# Reading a Basic Surface: Substitutions in an Antibody Against Ribonuclease P Protein

Start with the surface the binder covers. It is a patch of strand and loops on the ribonuclease P protein component from Bacillota, crowded with positive charge from lysines and arginines. Among them lie a few nonpolar side chains and an occasional acid. What should an antibody place against such a surface?

The binder is an antibody Fv, with heavy chain H: and light chain L:. Residues are numbered sequentially along each chain shown, and residues without a prefix belong to the target.

Target sequence: MKFTVTIKRNHEFQRLYHKGKSAVTPYLALYCRKNRRMENRLGLTVGKKVGGAVTRNRVRRRVREIYRLHEGELRPGYDIVVVARVKAAFATYRQLERSFLSLADKLGLKAREAGEP

Starting design: VH: EVQLQESGPSLVKPSQTLSLTCSVTGDVESIYFLSWIRKFPGNKLEYMGYIDYDGDTNYHPSLKSRISITRDTSKNQYYLQLNSVTTEDTATYYCASLLLGVWGAGTTVTVSS VL: DIVLTQSPATLSVTPGDSVSLSCRASQSIYNVLHWYQQKSHESPRLLIKYASTLMSGIPSRFSGSGSGTDFTLSINSVETEDFGMYFCQQSLGVPPTFGGGTKLEIK

In silico complex, binder last:
Amino acid sequence: MKFTVTIKRNHEFQRLYHKGKSAVTPYLALYCRKNRRMENRLGLTVGKKVGGAVTRNRVRRRVREIYRLHEGELRPGYDIVVVARVKAAFATYRQLERSFLSLADKLGLKAREAGEP
Amino acid sequence: EVQLQESGPSLVKPSQTLSLTCSVTGDVESIYFLSWIRKFPGNKLEYMGYIDYDGDTNYHPSLKSRISITRDTSKNQYYLQLNSVTTEDTATYYCASLLLGVWGAGTTVTVSS
Amino acid sequence: DIVLTQSPATLSVTPGDSVSLSCRASQSIYNVLHWYQQKSHESPRLLIKYASTLMSGIPSRFSGSGSGTDFTLSINSVETEDFGMYFCQQSLGVPPTFGGGTKLEIK
């Protein structure tokens, strides 16, 4: 992780769910809110509806890896929670990846390109 | 790569305003937060505040009444103003990108009559 | 504010010695602690990010460890170029804060 730390406290997740911006795909829901820090904070939620422990851990690992590989494409200074939906258990890695990037773009989380106003 | 350089007066009288400039060259788009930090005699470092790429600021509570951080995006410059200085504001002032771990060389400011 | 306490304040060693510098936080900061070196009349140089991640271009004799409240910077076989000030910085809390520093000097 280049500029992201893990969200560990339940009340921080609840704040994002209530006050944050959100978007969804069939596979993922994404919640975000600008923070007053110079780093991102990441939470990952894979509920029991997604499957058994092995399935949930696989989905969690894939989403975390997708975030890690694309972290450099994101703006710093946001709290972010990624919630895996039930269909995430049946998604390919690329479907999850495209889903995450689509949500990040929709929520304005992508880093600025050089030369843009 | 990005380079930072502080400039401004080295001597300021008490009760005046300290004004410093941070000039950025190189990969200027890599700066998402520009911070000001100062080092007192005796090597104690104090974080002063930042301005982000949206122009939002966040100041250390002890300085909030006296500090202003601004930027001019067309010049790739950032500015620090510290009002009503005293001899206790004597320090070396740095601009930095803490995310990148890149600091300017620092500029020493003495507050003296 | 989260207070970072560094010890010792001064560490006198001979080149070739191995040393450990301590940084303690007043509350848990997980691994969100960074180590800097600053030599006289130079800007601070980032050595270690997130407790243990060695920055590019930093010699492998430097390493970091710890989490929570207790952190250590280790230098294996100190070289003459390593003498100077070392300080820790946390970025979990707002505002970011710095330790008081450890001066590494020649014995």

Every structure here is a computer model, and every outcome is a score computed from such models, not a laboratory measurement.

In the starting model, H:D52, H:D54 and H:D56 form salt bridges with K34, and H:D54 also reaches R75. H:F33 and H:Y50 cover M38, while light-chain residues sit near V5, R37 and E39. This is the first working design.

## Trial 1: H:F33W with H:Y50V

H:F33, in CDR-H1, rests against M38 and P76. H:Y50, in CDR-H2, covers M38 and hydrogen-bonds to the backbone of R36. What happens when the first aromatic grows and the second becomes a small aliphatic?

Prediction: the pair is far inferior by the score, and the working design stays. The model finds no reliable placement, so there are no new contacts to read. Changed size at both positions may disturb the fit around M38, but the trial cannot say which substitution matters more.

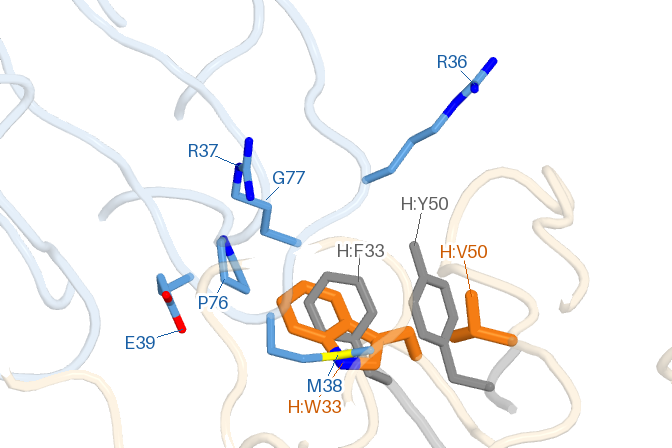
H:F33W and H:Y50V near R36, R37, M38, E39, P76 and G77, with old side chains gray, new ones orange and target residues blue. Each close-up shows one of several predicted models, with close polar atoms joined by dashes; the text follows the consensus of the predictions, so the two can differ.

## Trial 2: H:L98R with L:L92N

H:L98, in CDR-H3, only grazes M38. L:L92, in CDR-L3, gives a backbone hydrogen bond to R37. Does a positive charge on one loop and a polar side chain on the other change the balance?

Prediction: the pair is about level with the working design by the score, and is not carried forward. H:R98 forms a salt bridge with E39, and L:N92 keeps the backbone bond. The binder also shifts, with L:Y30 trading K8 for V5. The new charge pairing may be offset by changes elsewhere.

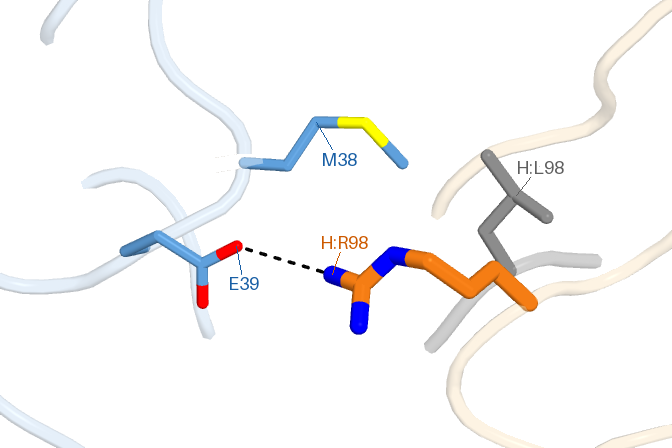
H:L98R near M38 and E39, with the old binder laid onto the new pose.

## Trial 3: H:F33V with H:S35I

Return to H:F33, against M38 and P76. Its CDR-H1 neighbor H:S35 makes only slight contact with M38. Can two branched aliphatics do the work here?

Prediction: this version is much less likely to bind, by the model, and the working design is kept. Again no dependable pose emerges. Valine offers less surface than phenylalanine, which may weaken the cover over M38 and P76, though H:S35I could also contribute.

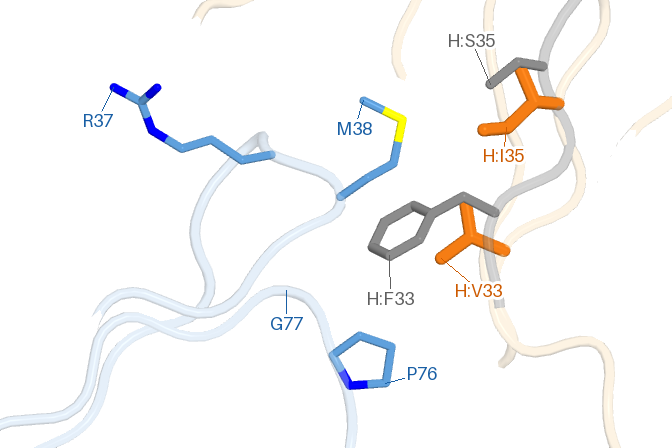
H:F33V and H:S35I near R37, M38, P76 and G77.

## Trial 4: H:F33N with H:T57G

Now H:F33 becomes a polar asparagine, while H:T57, a CDR-H2 residue just touching R36, loses its side chain. Would you expect the nonpolar contacts of H:F33 to be dispensable?

Prediction: the calculation strongly disfavors the pair, and nothing is carried forward. The model cannot place the binder with confidence. Asparagine is a poor nonpolar partner for M38 and P76, a likely but unisolated cause.

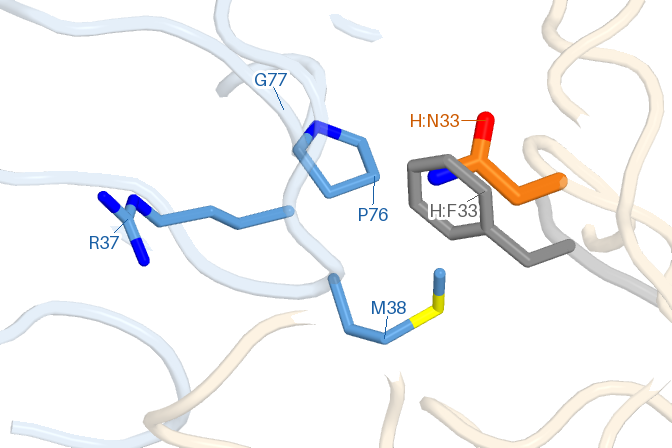
H:F33N near R37, M38, P76 and G77.

## Trial 5: H:Y50L with H:T57A

H:Y50 covers M38 and bonds to the backbone of R36; H:T57 has its light touch on R36. What if the tyrosine becomes leucine and the threonine alanine?

Prediction: the score barely separates this pair from the working design, which remains in place. H:L50 still covers M38 but lacks the hydrogen bond, and H:A57 has no steady target contact. Retained nonpolar cover may compensate for the lost polar contact.

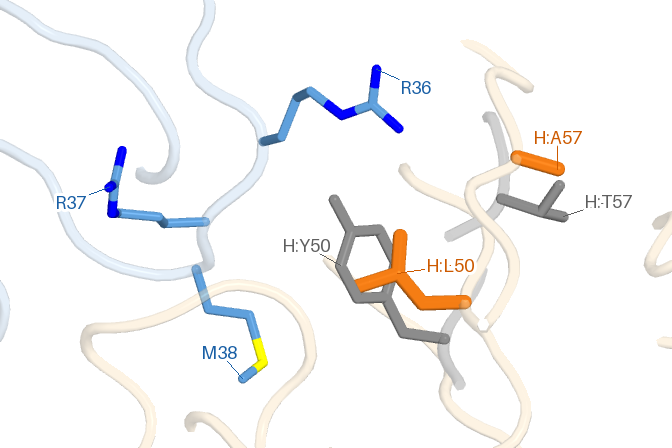
H:Y50L and H:T57A near R36, R37 and M38.

## Trial 6: H:E29D

H:E29, in CDR-H1, lies at the edge of the interface, lightly touching A114 and G115. Does shortening the acid by one carbon matter?

Prediction: it is neither favored nor disfavored by the calculation, so H:E29 stays. H:D29 makes a slight contact with E113 instead. The charge is unchanged and both contacts are weak, which may explain the small effect.

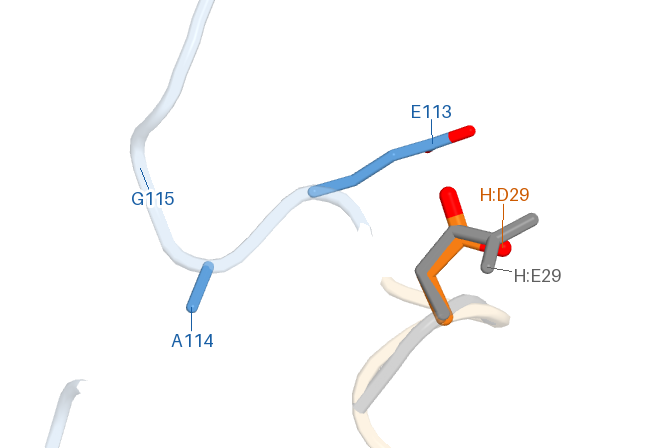
H:E29D near E113, A114 and G115.

## Trial 7: H:L99K with L:V32I

H:L99, in CDR-H3, rests on P76. L:V32, in CDR-L1, rests on V5. One substitution adds a positive charge, the other a little nonpolar bulk. Which way does the balance move?

Prediction: the pair is superior by the score, and both substitutions enter the working design. H:K99 keeps its contact with P76 and adds a salt bridge with E39, while L:I32 now lies against E39. H:Y32 also gains contacts with R75 and A111. Opposite charges at H:K99 and E39 are a plausible source of the gain, but the pair was tested together.

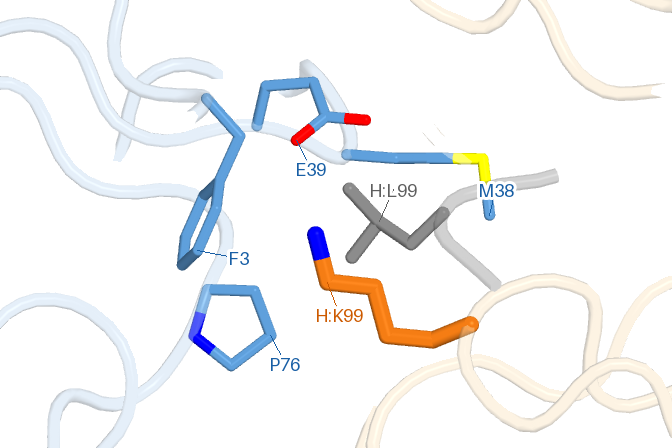
H:L99K near F3, M38, E39 and P76.

## Trial 8: H:K99Q with L:I32V

In the working design, H:K99 pairs with E39 and touches P76, while L:I32 lies against E39. What happens if the lysine becomes a neutral glutamine and the isoleucine returns to valine?

Prediction: this version is inferior by the score, so H:K99 and L:I32 stay. H:Q99 still touches P76 but has no salt bridge, and L:V32 still contacts E39. Losing the charge pairing may account for the drop; L:N31 also loses a hydrogen bond to the backbone of K2.

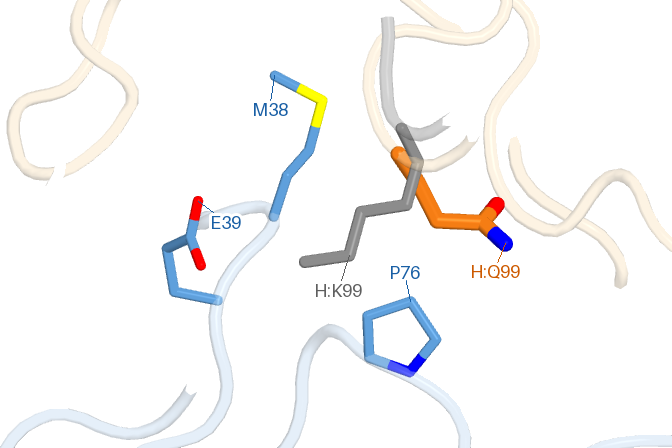
H:K99Q near M38, E39 and P76.

## Trial 9: H:Y32G with H:D52K

H:Y32, in CDR-H1, touches R75, P76 and A111 and hydrogen-bonds to the backbone of R112. H:D52, in CDR-H2, pairs with K34. Can the interface spare that side chain and reverse that charge?

Prediction: the double substitution is far less likely to bind, by the model, and is left behind. No trustworthy pose remains. Lysine facing K34 would replace attraction with repulsion, while glycine removes the whole tyrosine side chain; their separate costs are unknown.

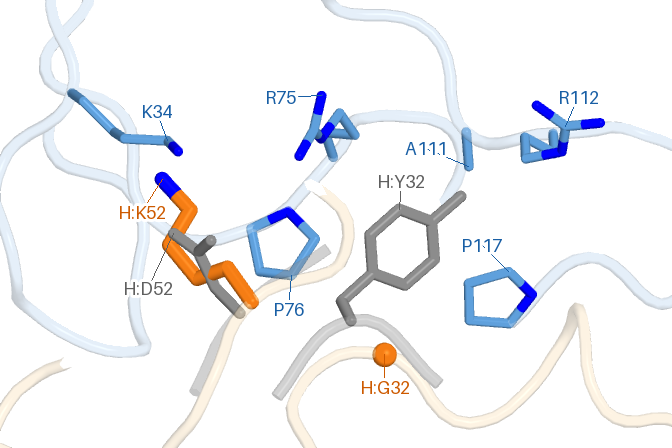
H:Y32G and H:D52K near K34, R75, P76, A111, R112 and P117, with the variant laid onto the earlier design's pose.

## Trial 10: H:D54E

H:D54, in CDR-H2, forms a salt bridge with K34. Is a longer acid just as useful?

Prediction: the score is essentially unchanged, and H:D54 remains. H:E54 keeps the salt bridge and adds side-chain contact with K34, while L:L92 loses its backbone bond to R37. Preserved negative charge probably explains why the swap is tolerated.

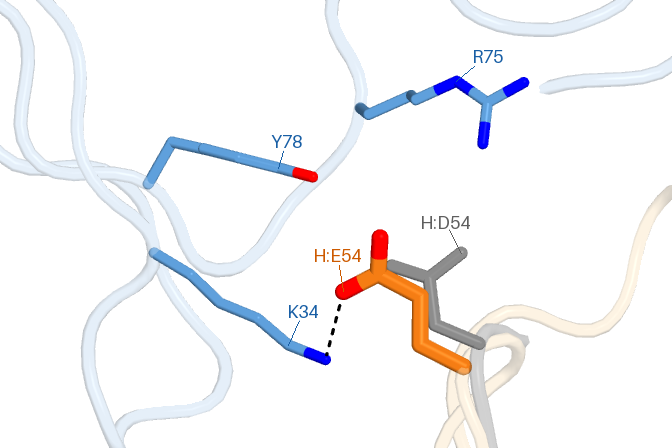
H:D54E near K34, R75 and Y78.

## Trial 11: H:D27F with L:N31Y

H:D27, in CDR-H1, has no steady target contact. L:N31, in CDR-L1, hydrogen-bonds to the backbone of K2. What do two added aromatics bring?

Prediction: they leave the design on a par by the score, and neither is kept. H:F27 covers E113 and A114. L:Y31 contacts K2 and F3 and bonds to the backbones of M1 and T4. H:E29, however, loses a salt bridge with R112, which may offset the added contacts.

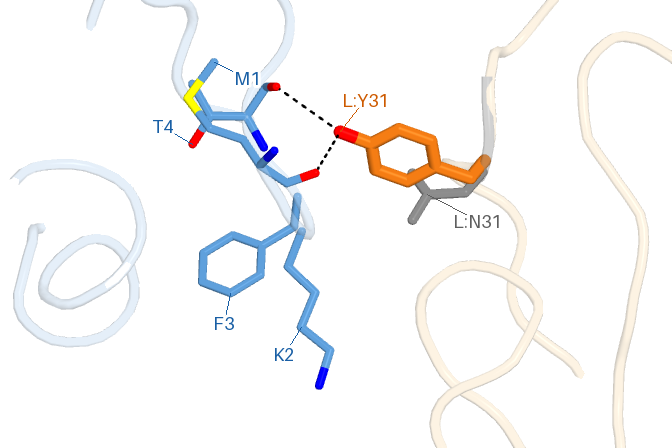
L:N31Y near M1, K2, F3 and T4.

## Trial 12: H:E29Q with H:Y53K

In the working design, H:E29 lies against R112 and forms a salt bridge with it. H:Y53, in CDR-H2, contacts R75 and R112 and hydrogen-bonds to R112. What follows when the acid is neutralized and the tyrosine becomes lysine?

Prediction: the pair is favored by the calculation, and both substitutions are carried forward. Yet H:Q29 merely rests against R112, and H:K53 places a like charge near it. The listed contacts do not explain this gain, and neither substitution can claim it alone.

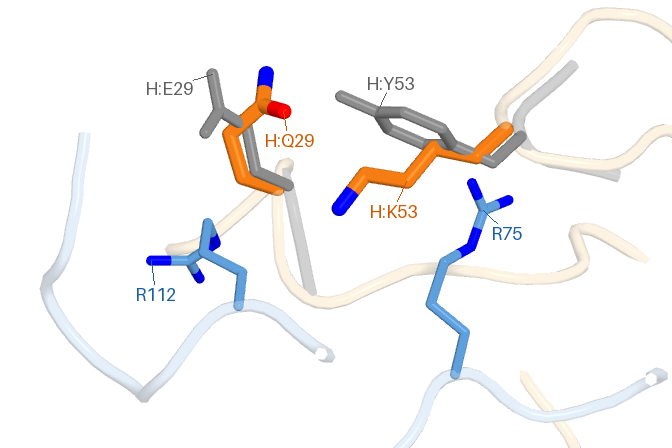
H:Y53K and H:E29Q near R75 and R112.

## Trial 13: H:Y32A with L:N31G

H:Y32 still spans R75, P76 and A111 and bonds to the backbone of R112; L:N31 bonds to the backbone of K2. Would alanine and glycine suffice?

Prediction: the pair is far inferior by the score, and the working design stands. The model gives no dependable pose. Alanine cannot reproduce tyrosine's broad aromatic surface or its side-chain hydrogen bond, a likely reason, though L:N31G may share the blame.

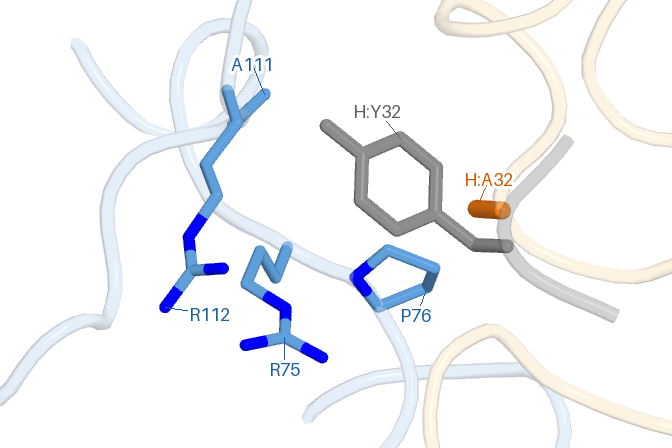
H:Y32A near R75, P76, A111 and R112.

## Trial 14: H:Q29K with H:K53Y

H:Q29 rests against R112, and H:K53 sits near that same positive charge. Suppose position 29 takes the lysine and position 53 regains its tyrosine: is the exchange neutral?

Prediction: it is less likely to bind, by the model, so H:Q29 and H:K53 remain. H:Y53 contacts and hydrogen-bonds to R75, but H:K29 scarcely meets R112. Like-charge repulsion at position 29 is one possible cause; the trial does not isolate it.

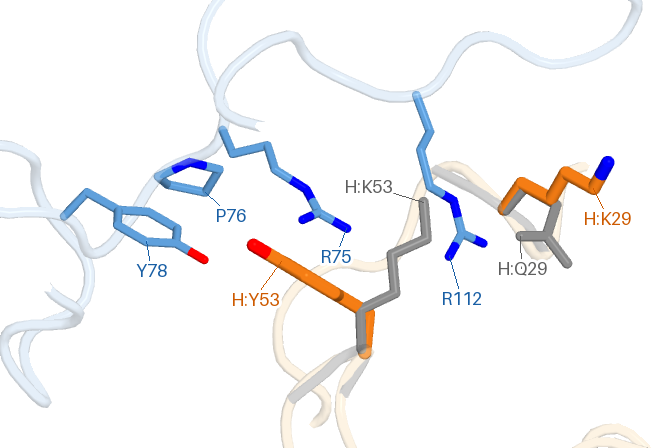
H:K53Y and H:Q29K near R75, P76, Y78 and R112.

## Trial 15: L:S91N with L:L92F

In CDR-L3, L:S91 hydrogen-bonds to E39, while L:L92 lightly touches V5 and R37. Can a larger polar residue and an aromatic improve this stretch?

Prediction: the calculation strongly disfavors them, and neither is carried forward. The binder moves: L:N91 now contacts E113, G115 and E116, and both residues form backbone hydrogen bonds with the target's tail. H:N58 loses its bond to the backbone of R36. The added bulk may not fit the original arrangement, and new contacts alone do not rescue the score.

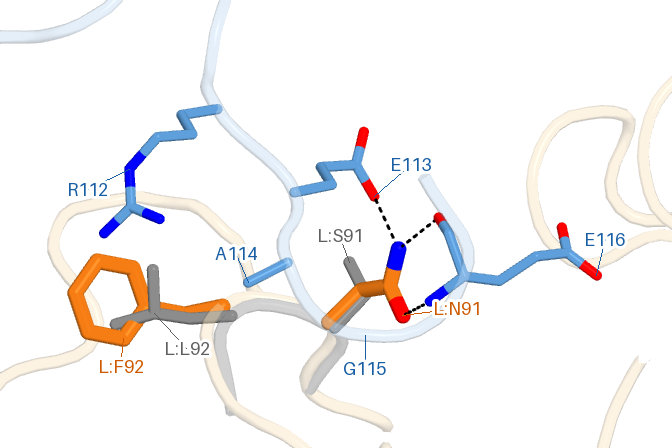
L:S91N and L:L92F near R112, E113, A114, G115 and E116, with the old binder laid onto the new pose.

## Trial 16: H:D27Y with L:Y50G

H:D27 grazes A114 and G115. L:Y50, in CDR-L2, covers F3 and E39 and hydrogen-bonds to E39. Can an aromatic gained on one side pay for one lost on the other?

Prediction: the exchange is far inferior by the score, and both original residues stay. H:Y27 contacts A114 and bonds to the backbone of E113, but L:G50 has no steady target contact. Losing tyrosine's aromatic and polar contacts is a plausible cause, not an isolated one.

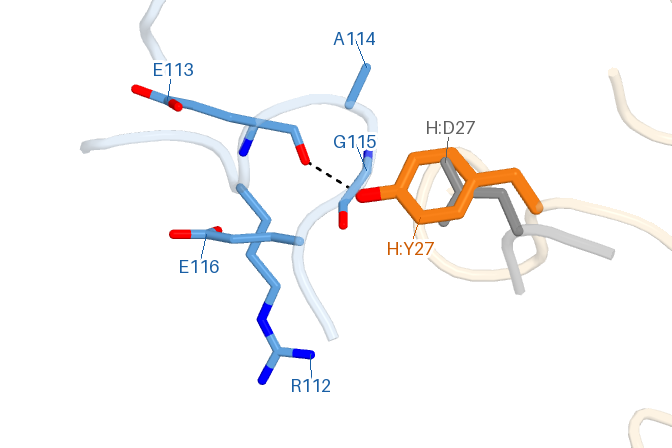
H:D27Y near R112, E113, A114, G115 and E116.

## Trial 17: L:V94M

L:V94, in CDR-L3, rests against R37. What does a longer, flexible nonpolar side chain do here?

Prediction: L:V94M is superior by the score and joins the working design. L:M94 keeps R37 and also reaches M38. Greater nonpolar contact is the likely reason, and here the gain belongs to a single substitution.

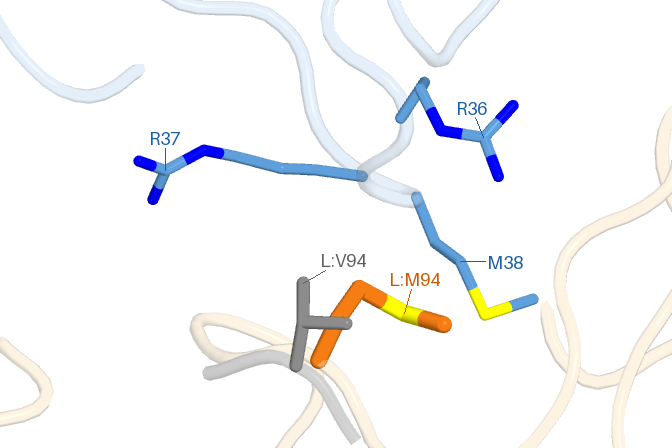
L:V94M near R36, R37 and M38.

## Trial 18: H:D54E

H:D54 now contacts K34 and forms salt bridges with K34 and R75. Does the longer acid fare differently in this changed setting?

Prediction: there is no meaningful difference by the score, and H:D54 stays. H:E54 preserves both salt bridges, while L:I32 loses contact with F3. Equal charge again offers a simple explanation.

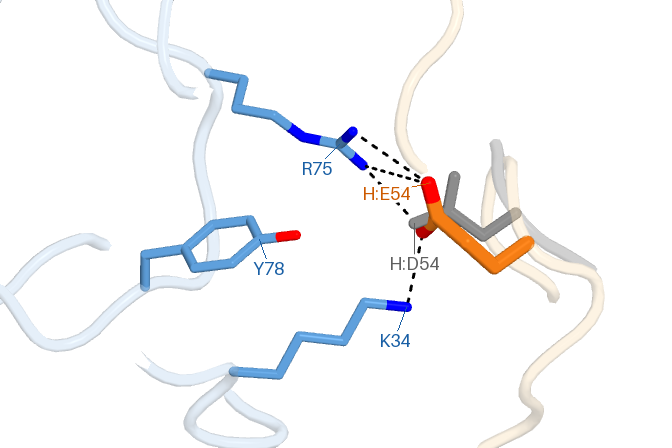
H:D54E near K34, R75 and Y78.

## The design that emerges

The overall best is the working design after L:V94M. It carries H:E29Q, H:Y53K, H:L99K, L:V32I and L:V94M, and is far superior to the start by the score.

Final design: VH: EVQLQESGPSLVKPSQTLSLTCSVTGDVQSIYFLSWIRKFPGNKLEYMGYIDKDGDTNYHPSLKSRISITRDTSKNQYYLQLNSVTTEDTATYYCASLKLGVWGAGTTVTVSS VL: DIVLTQSPATLSVTPGDSVSLSCRASQSIYNILHWYQQKSHESPRLLIKYASTLMSGIPSRFSGSGSGTDFTLSINSVETEDFGMYFCQQSLGMPPTFGGGTKLEIK

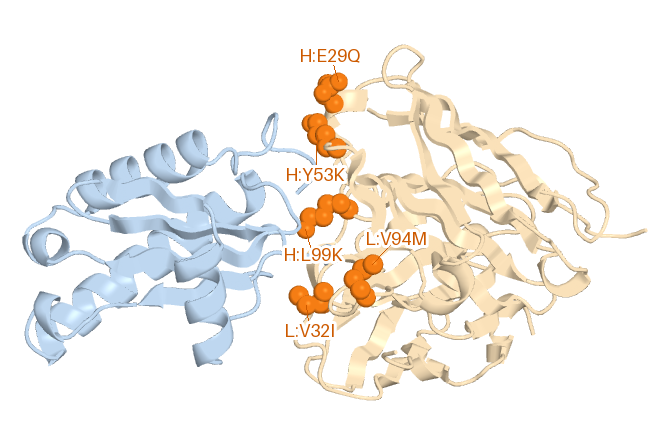
The whole final complex, with the target pale blue, the binder pale orange, and side chains that differ from the start shown as orange spheres.

## What this target wants from a binder

What do the predictions favor? First, acids facing the basic patch: H:D52, H:D54 and H:D56 pair with K34, and position 54 accepts aspartate or glutamate. Avoid reversing H:D52, although its lysine variant was tested only alongside loss of H:Y32.

Second, they favor aromatics at H:32 and H:33. Tyrosine at 32 spans R75, P76 and A111; phenylalanine at 33 covers M38 and P76. Every replacement tried at either position fared far worse, always with a companion, and even tryptophan at 33 was no substitute. H:50 looks more permissive, since leucine retained the cover over M38.

Third, E39 suits a positive partner at H:99 and polar contact from L:Y50 and L:S91, though each of these lessons comes from paired substitutions. The clearest single lesson is at L:94, where methionine reaches both R37 and M38.

Near R112, the predictions favor glutamine at H:29 together with lysine at H:53, for reasons the contacts leave open. Be wary, finally, of counting contacts as proof: bulk in CDR-L3 brought new ones and still scored far worse.